The starting design is a nanobody (VHH) directed against an acylphosphatase from Nitrospirota. All structures and binding effects described here come from computation and are not laboratory measurements.

Target: MPQIESIHIYVSGKVQGVGYRDFTQRRAADLQLKGYARNLADGRVEIEVEGERAKIEELVQSLRQGPPRSKVTAVDISWGPSSNRFHAFSIRS

Starting design: QVQLAESGGGLVQPGGSLRLSCSASGGTFSRYGFGWYRQAPGKQRELVASIFHGDGGRTNYADSVKGRFTISRDNVEKRVYLEMNNLKPEDTAVYYCNANRFLRDYWGQGTQVTVSS

Here is the predicted structure of the unmutated complex.
Amino acid sequence: MPQIESIHIYVSGKVQGVGYRDFTQRRAADLQLKGYARNLADGRVEIEVEGERAKIEELVQSLRQGPPRSKVTAVDISWGPSSNRFHAFSIRS
Amino acid sequence: QVQLAESGGGLVQPGGSLRLSCSASGGTFSRYGFGWYRQAPGKQRELVASIFHGDGGRTNYADSVKGRFTISRDNVEKRVYLEMNNLKPEDTAVYYCNANRFLRDYWGQGTQVTVSS
Repeated sequence: MPQIESIHIYVSGKVQGVGYRDFTQRRAADLQLKGYARNLADGRVEIEVEGERAKIEELVQSLRQGPPRSKVTAVDISWGPSSNRFHAFSIRS
Repeated sequence: QVQLAESGGGLVQPGGSLRLSCSASGGTFSRYGFGWYRQAPGKQRELVASIFHGDGGRTNYADSVKGRFTISRDNVEKRVYLEMNNLKPEDTAVYYCNANRFLRDYWGQGTQVTVSS
């Protein structure tokens, strides 16, 4: 049976001010994934997401490409304990 | 590509402590994130602690072990540790070391931890 997993994702490159968080939210919603995306002060985008492993992997592949105005240089991941605490995928400041 | 071996499990009384160790060989140790998972009989395997490869080795813990367990890594010795304090019978499980990179997982064979009076 599929299990809900949690992943913390950091995206590096030209990824702020290019619609990255909106892109992520739309992709996550299409994949029925919940969590958030936010800009970090160091220029990265931080994403935490919970859902089925296969759907999370699809999201990660989309994140490696990013929206047209972005230039993704790295996508780093860290699996974390699932809390099942998100009700939607939101954008945070 | 990376091979993992756990040690340090055993039988311990409630309130006791254990330190699990995971040696890693192959690959470039510093590029992997690591985690400790556990699986009790009849239950699904769960992640109890993880440590990131970047940002100074940022850690995450399951609520059930916060304040009692500490994950750490030693990039020189290529080892990952789980310090387990104030152990409870519900911590009884097989504990697995996990290494991850680019959505690939590598697993050790597991080490049994039994907390019983």

Residues are numbered sequentially along each chain, without an antibody numbering scheme. The binder lies along the target's V75–G80 strand. In CDR2, S50 hydrogen-bonds to the backbone of target W79, F52 rests on the strand, and H53, D55 and R58 make polar contacts with target D76, R44 and Y10, respectively. CDR3 reaches the helical surface around target R53 and V60, while framework residues meet target W79 through P81. Each variant is made from, and compared with, the best design so far, called the baseline.

D105N removes the charge from a CDR3 aspartate that forms a salt bridge with target R53. The predicted verdict is a greatly impaired binder, and the baseline stands. No reliable pose emerges. Asparagine keeps roughly the same shape, so the starting design probably depends on the charge.

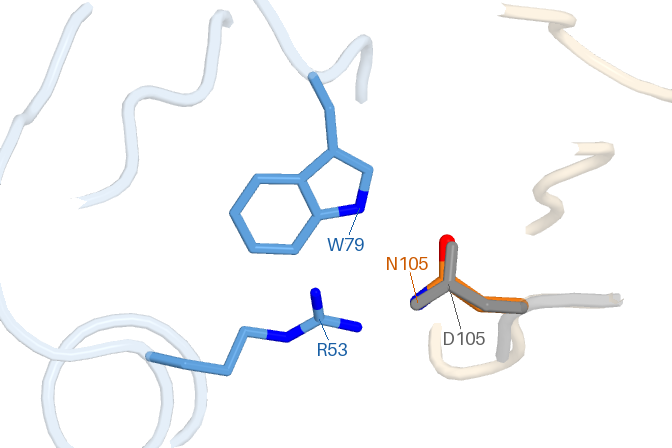
D105N laid onto the baseline pose near target R53 and W79, with the old side chain gray, the new one orange and target residues blue. Here and below, any dashes link polar atoms that lie close in one sampled model; the text counts only contacts that most of the models share.

G54L+F102Y replaces a CDR2 glycine that has no steady contact and a CDR3 phenylalanine that grazes target I77. Following these replacements, the binder is predicted to bind far more tightly, and it becomes the baseline. L54 packs against target D76, while Y102 lies on V60, R64 and V75 and hydrogen-bonds to R64. Both enlarge the interface, and either could account for the gain.

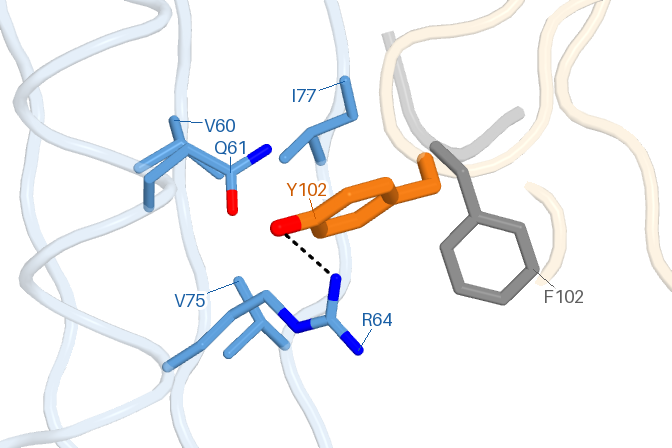
F102Y beside target V60, Q61, R64, V75 and I77.

F52P+L54K alters the ring that covers target Y10, D76, I77 and S78, together with the leucine on D76. Predicted binding is much worse, and the variant is set aside. It cannot be placed with confidence. Proline offers less surface and constrains the backbone, which may outweigh any attraction between lysine and D76.

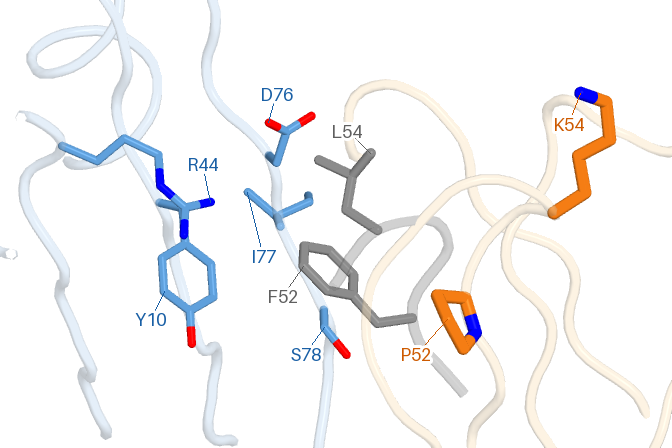
F52P+L54K near target Y10, R44, D76, I77 and S78.

In D55E+R58M+N100L, the binder's aspartate had paired with target R44, its arginine had hydrogen-bonded to Y10, and its asparagine had brushed I77 and W79. The computed verdict is severe impairment, so none is kept. The pose is uncertain. A longer acid, a lost hydrogen-bond donor or a bulky leucine could each disturb the fit.

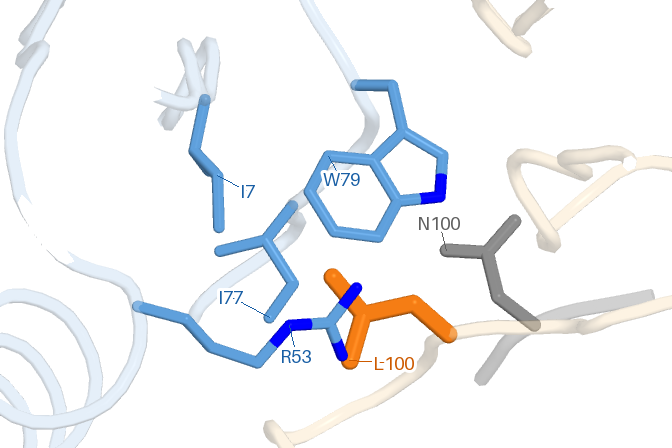
N100L near target I7, R53, I77 and W79.

G33S+F52I+Y102F changes a noncontacting CDR1 glycine, the ring on the strand and the tyrosine bonded to target R64. With these replacements, the binder is expected to bind far less tightly, leaving the baseline in place. No dependable pose is found. Branched isoleucine may substitute poorly for a flat ring, although its effect is not isolated.

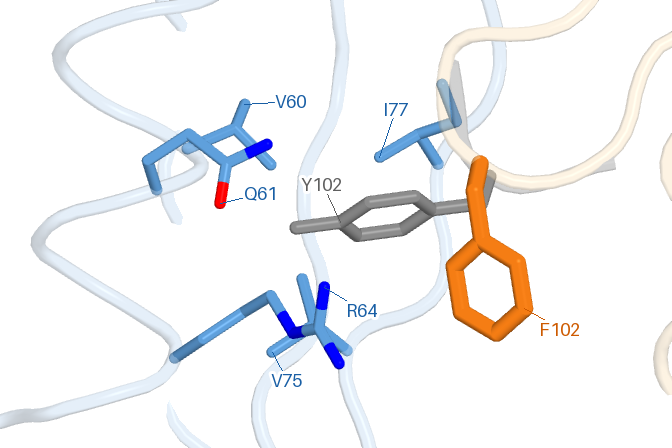
Y102F laid onto the baseline pose near target V60, Q61, R64, V75 and I77.

L54F+R58F+Y102F puts phenylalanine at positions touching target D76, Y10 and the patch around R64. This variant is modelled as binding much worse and is dropped. It has no convincing pose. The hydrogen-bonding groups of both R58 and Y102 are gone, and extra aromatic surface apparently does not compensate.

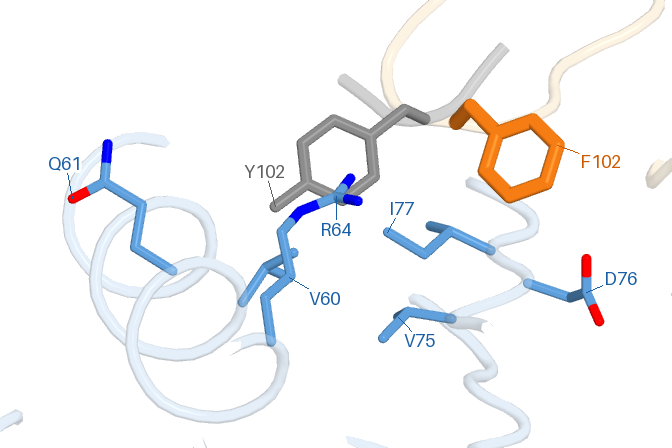
Y102F among target V60, Q61, R64, V75, D76 and I77.

Y102N exchanges the ring on target V60, R64 and V75 for a small amide. The prediction is an equivalent binder, and the baseline keeps tyrosine. N102 only skims R64, but binder L103 gains contact with target I77. The ring thus appears dispensable, perhaps because its neighbour makes up some of the packing.

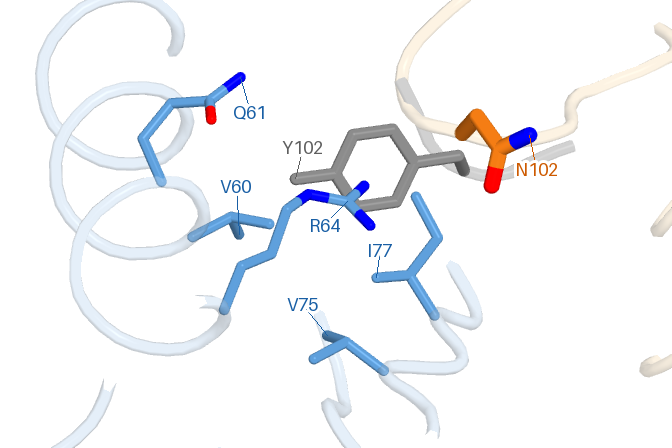
Y102N beside target V60, Q61, R64, V75 and I77.

S50N+F52A+N100S changes the serine bonded to the target W79 backbone, the ring on the strand and the asparagine lightly touching I77 and W79. Afterwards, the binder is predicted to hold far less tightly, and the baseline is retained. No pose is well supported. Alanine plausibly leaves a gap over the strand, though the other replacements may contribute.

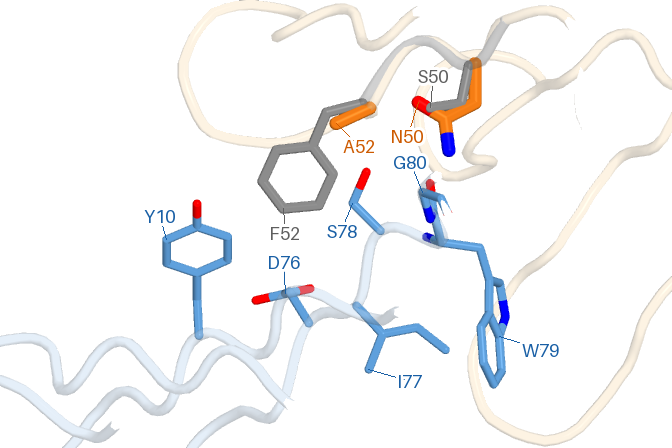
F52A and S50N laid onto the baseline pose near target Y10 and D76 through G80.

L54G+N100L+Y102F removes the side chain on target D76, enlarges the one near I77 and W79, and deletes the hydroxyl near R64. Computed binding is much weaker, so the variant is discarded. Its placement is unresolved. N100L and Y102F have each appeared in other unfavorable combinations, but neither has been tested alone.

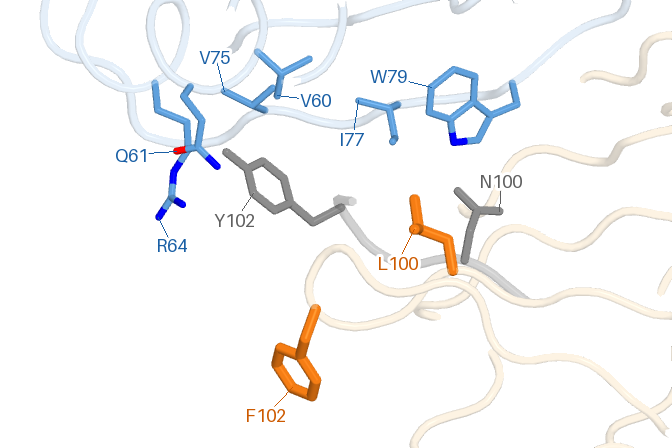
Y102F and N100L laid onto the baseline pose near target V60, R64, V75, I77 and W79.

R104E reverses the charge of a CDR3 residue with no steady target contact. The predicted verdict is an improved binder, which becomes the baseline. E104 makes no steady contact either, and binder L103 loses its packing on target E57 and V60. The contacts do not explain the gain; a longer-range attraction to the target's arginines is one possibility.

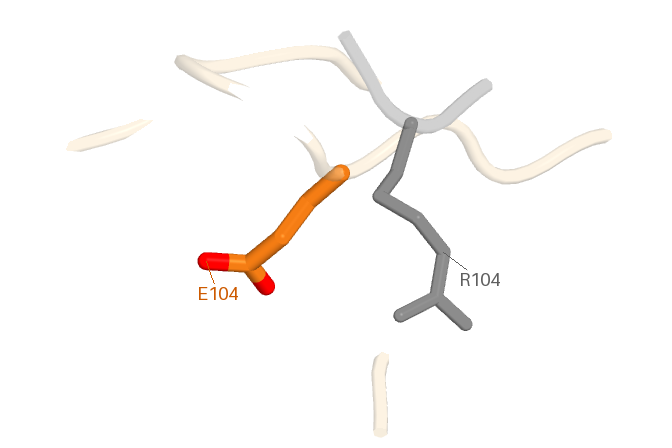
R104E, with no target residue close enough to be drawn.

F52T+Y102F changes the ring spanning target Y10 and D76 through S78, and the tyrosine that now simply packs on V60, R64 and V75. Following this pair, binding is expected to be far weaker, and neither is adopted. The model settles on no trustworthy pose. Threonine probably covers too little of the strand, but Y102F again clouds the interpretation.

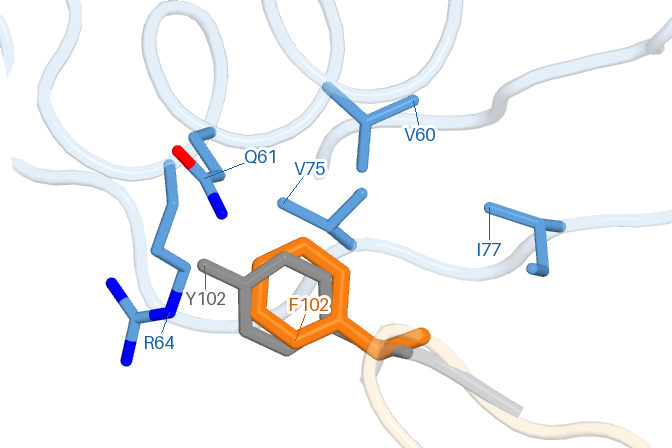
Y102F laid onto the baseline pose near target V60, Q61, R64, V75 and I77.

T28I replaces a CDR1 threonine that makes no lasting contact. Predicted binding is about the same, and the baseline is unchanged. I28 also stays clear of the target, although binder L103 picks up target Q61. Added hydrophobicity presumably achieves little without a surface to bury it against.

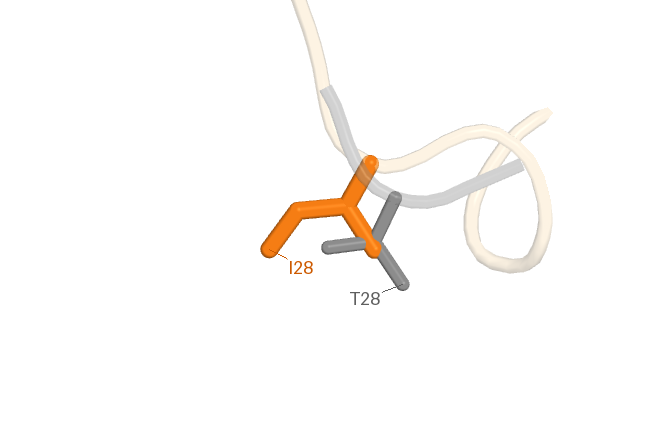
T28I, with no target residue near enough to be shown.

S50T+Y102S+L103V alters the serine bonded to target W79, the tyrosine on V60, R64 and V75, and a leucine now without steady contact. The computed verdict is an improvement, and all three enter the baseline. T50 keeps the backbone hydrogen bond and also packs on W79. S102 forms a backbone-to-backbone hydrogen bond with target V75, while V103 sits on V60, Q61 and R64. Smaller side chains may let CDR3 settle closer.

Contacts shift elsewhere too. Binder Y37 hydrogen-bonds to target R53, D55 leaves target R44 to take over the Y10 hydrogen bond from R58, and L47 loses target P81. The gain cannot be assigned to one replacement from this variant alone.

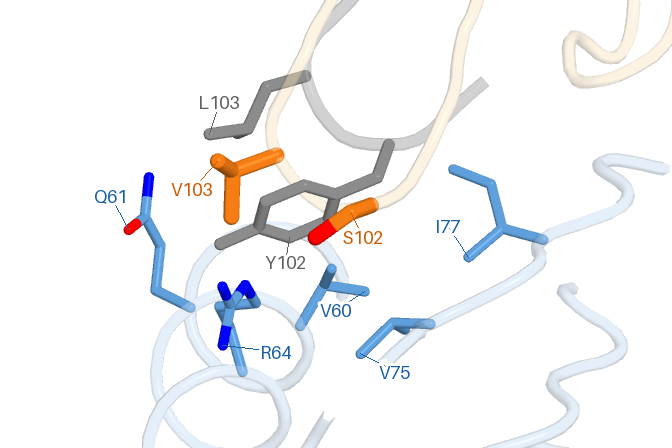
Y102S and L103V beside target V60, Q61, R64, V75 and I77.

D55G removes the side chain that now packs on and hydrogen-bonds to target Y10. After this replacement, the binder is predicted to bind far less tightly, so aspartate stays. G55 makes no steady contact, and binder R58 resumes its bond to Y10. That exchange seems insufficient, and glycine may also loosen the loop.

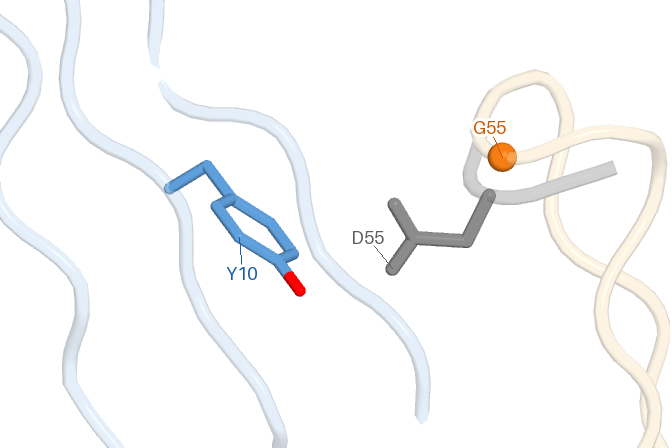
D55G beside target Y10.

T50S takes a methyl group from the threonine that packs on target W79 and bonds to its backbone. Modelled binding is much worse, and threonine is kept. Serine preserves the hydrogen bond but not the packing. Binder L47 also loses W79, D55 loses its packing on Y10, and R58 loses a hydrogen bond to target H8, although D105 regains its salt bridge with R53. The methyl group probably helps seat the surrounding interface.

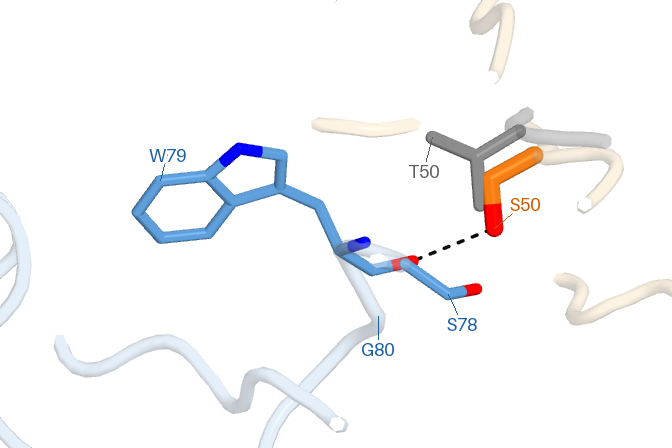
T50S beside target S78, W79 and G80.

R31K+V103I changes a noncontacting CDR1 arginine and the valine on target V60, Q61 and R64. The predicted verdict is equivalence, and the baseline remains. K31 makes no steady contact, I103 touches the same residues as valine, and binder S102 gains a hydrogen bond to R64. The helical patch seems to accept either branched side chain.

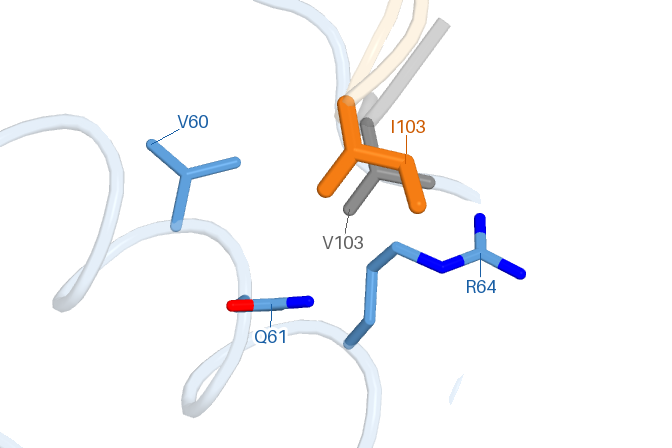
V103I against target V60, Q61 and R64.

F52L+R101K replaces the ring on target Y10 and D76 through S78, and a CDR3 arginine that just reaches V75 and I77. Following these replacements, binding is expected to be far weaker, and both are rejected. No credible pose results. Given how little R101 touches, the missing ring is the likelier cause, though this remains an inference.

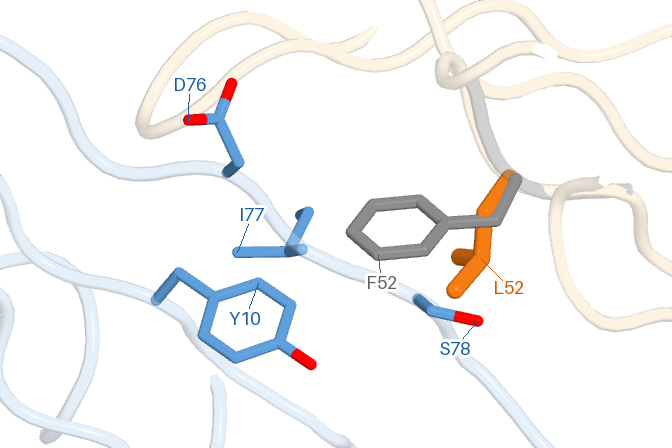
F52L laid onto the baseline pose near target Y10, D76, I77 and S78.

The best design overall carries S50T+G54L+F102S+L103V+R104E relative to the start. It is predicted to bind far better than the starting design, and its interface is modelled with confidence.

Final design: QVQLAESGGGLVQPGGSLRLSCSASGGTFSRYGFGWYRQAPGKQRELVATIFHLDGGRTNYADSVKGRFTISRDNVEKRVYLEMNNLKPEDTAVYYCNANRSVEDYWGQGTQVTVSS

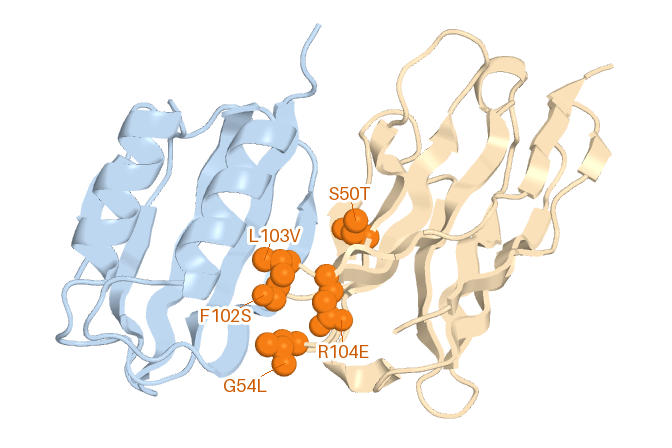
The final complex, with the target pale blue, the binder pale orange and side chains that differ from the start as orange spheres.

The predictions favor a binder that follows the target's V75–G80 strand, combining backbone hydrogen bonds with close packing. At binder position 50, threonine supplies both against target W79. At 52, phenylalanine covers target Y10 and D76 through S78; every variant lacking it fares far worse, although each carries other replacements. H53 and L54 meet target D76, aspartate at 55 engages Y10, and R58 bonds to H8. Framework L47 and N60 cover the end of the strand, and Y37 meets target R53.

In CDR3, the predictions favor small, polar serine at 102, whose backbone pairs with target V75, valine or isoleucine at 103 against the helix, and glutamate over arginine at 104. The charge at 105 matters in the starting design and is prudent to keep, although the final model lacks its salt bridge. The changes to avoid are shortening T50 or D55 and giving up the ring at 52. Phenylalanine at 102 and replacements of N100 are suspect, on evidence from combinations only, and the CDR1 replacements tried offer no predicted benefit.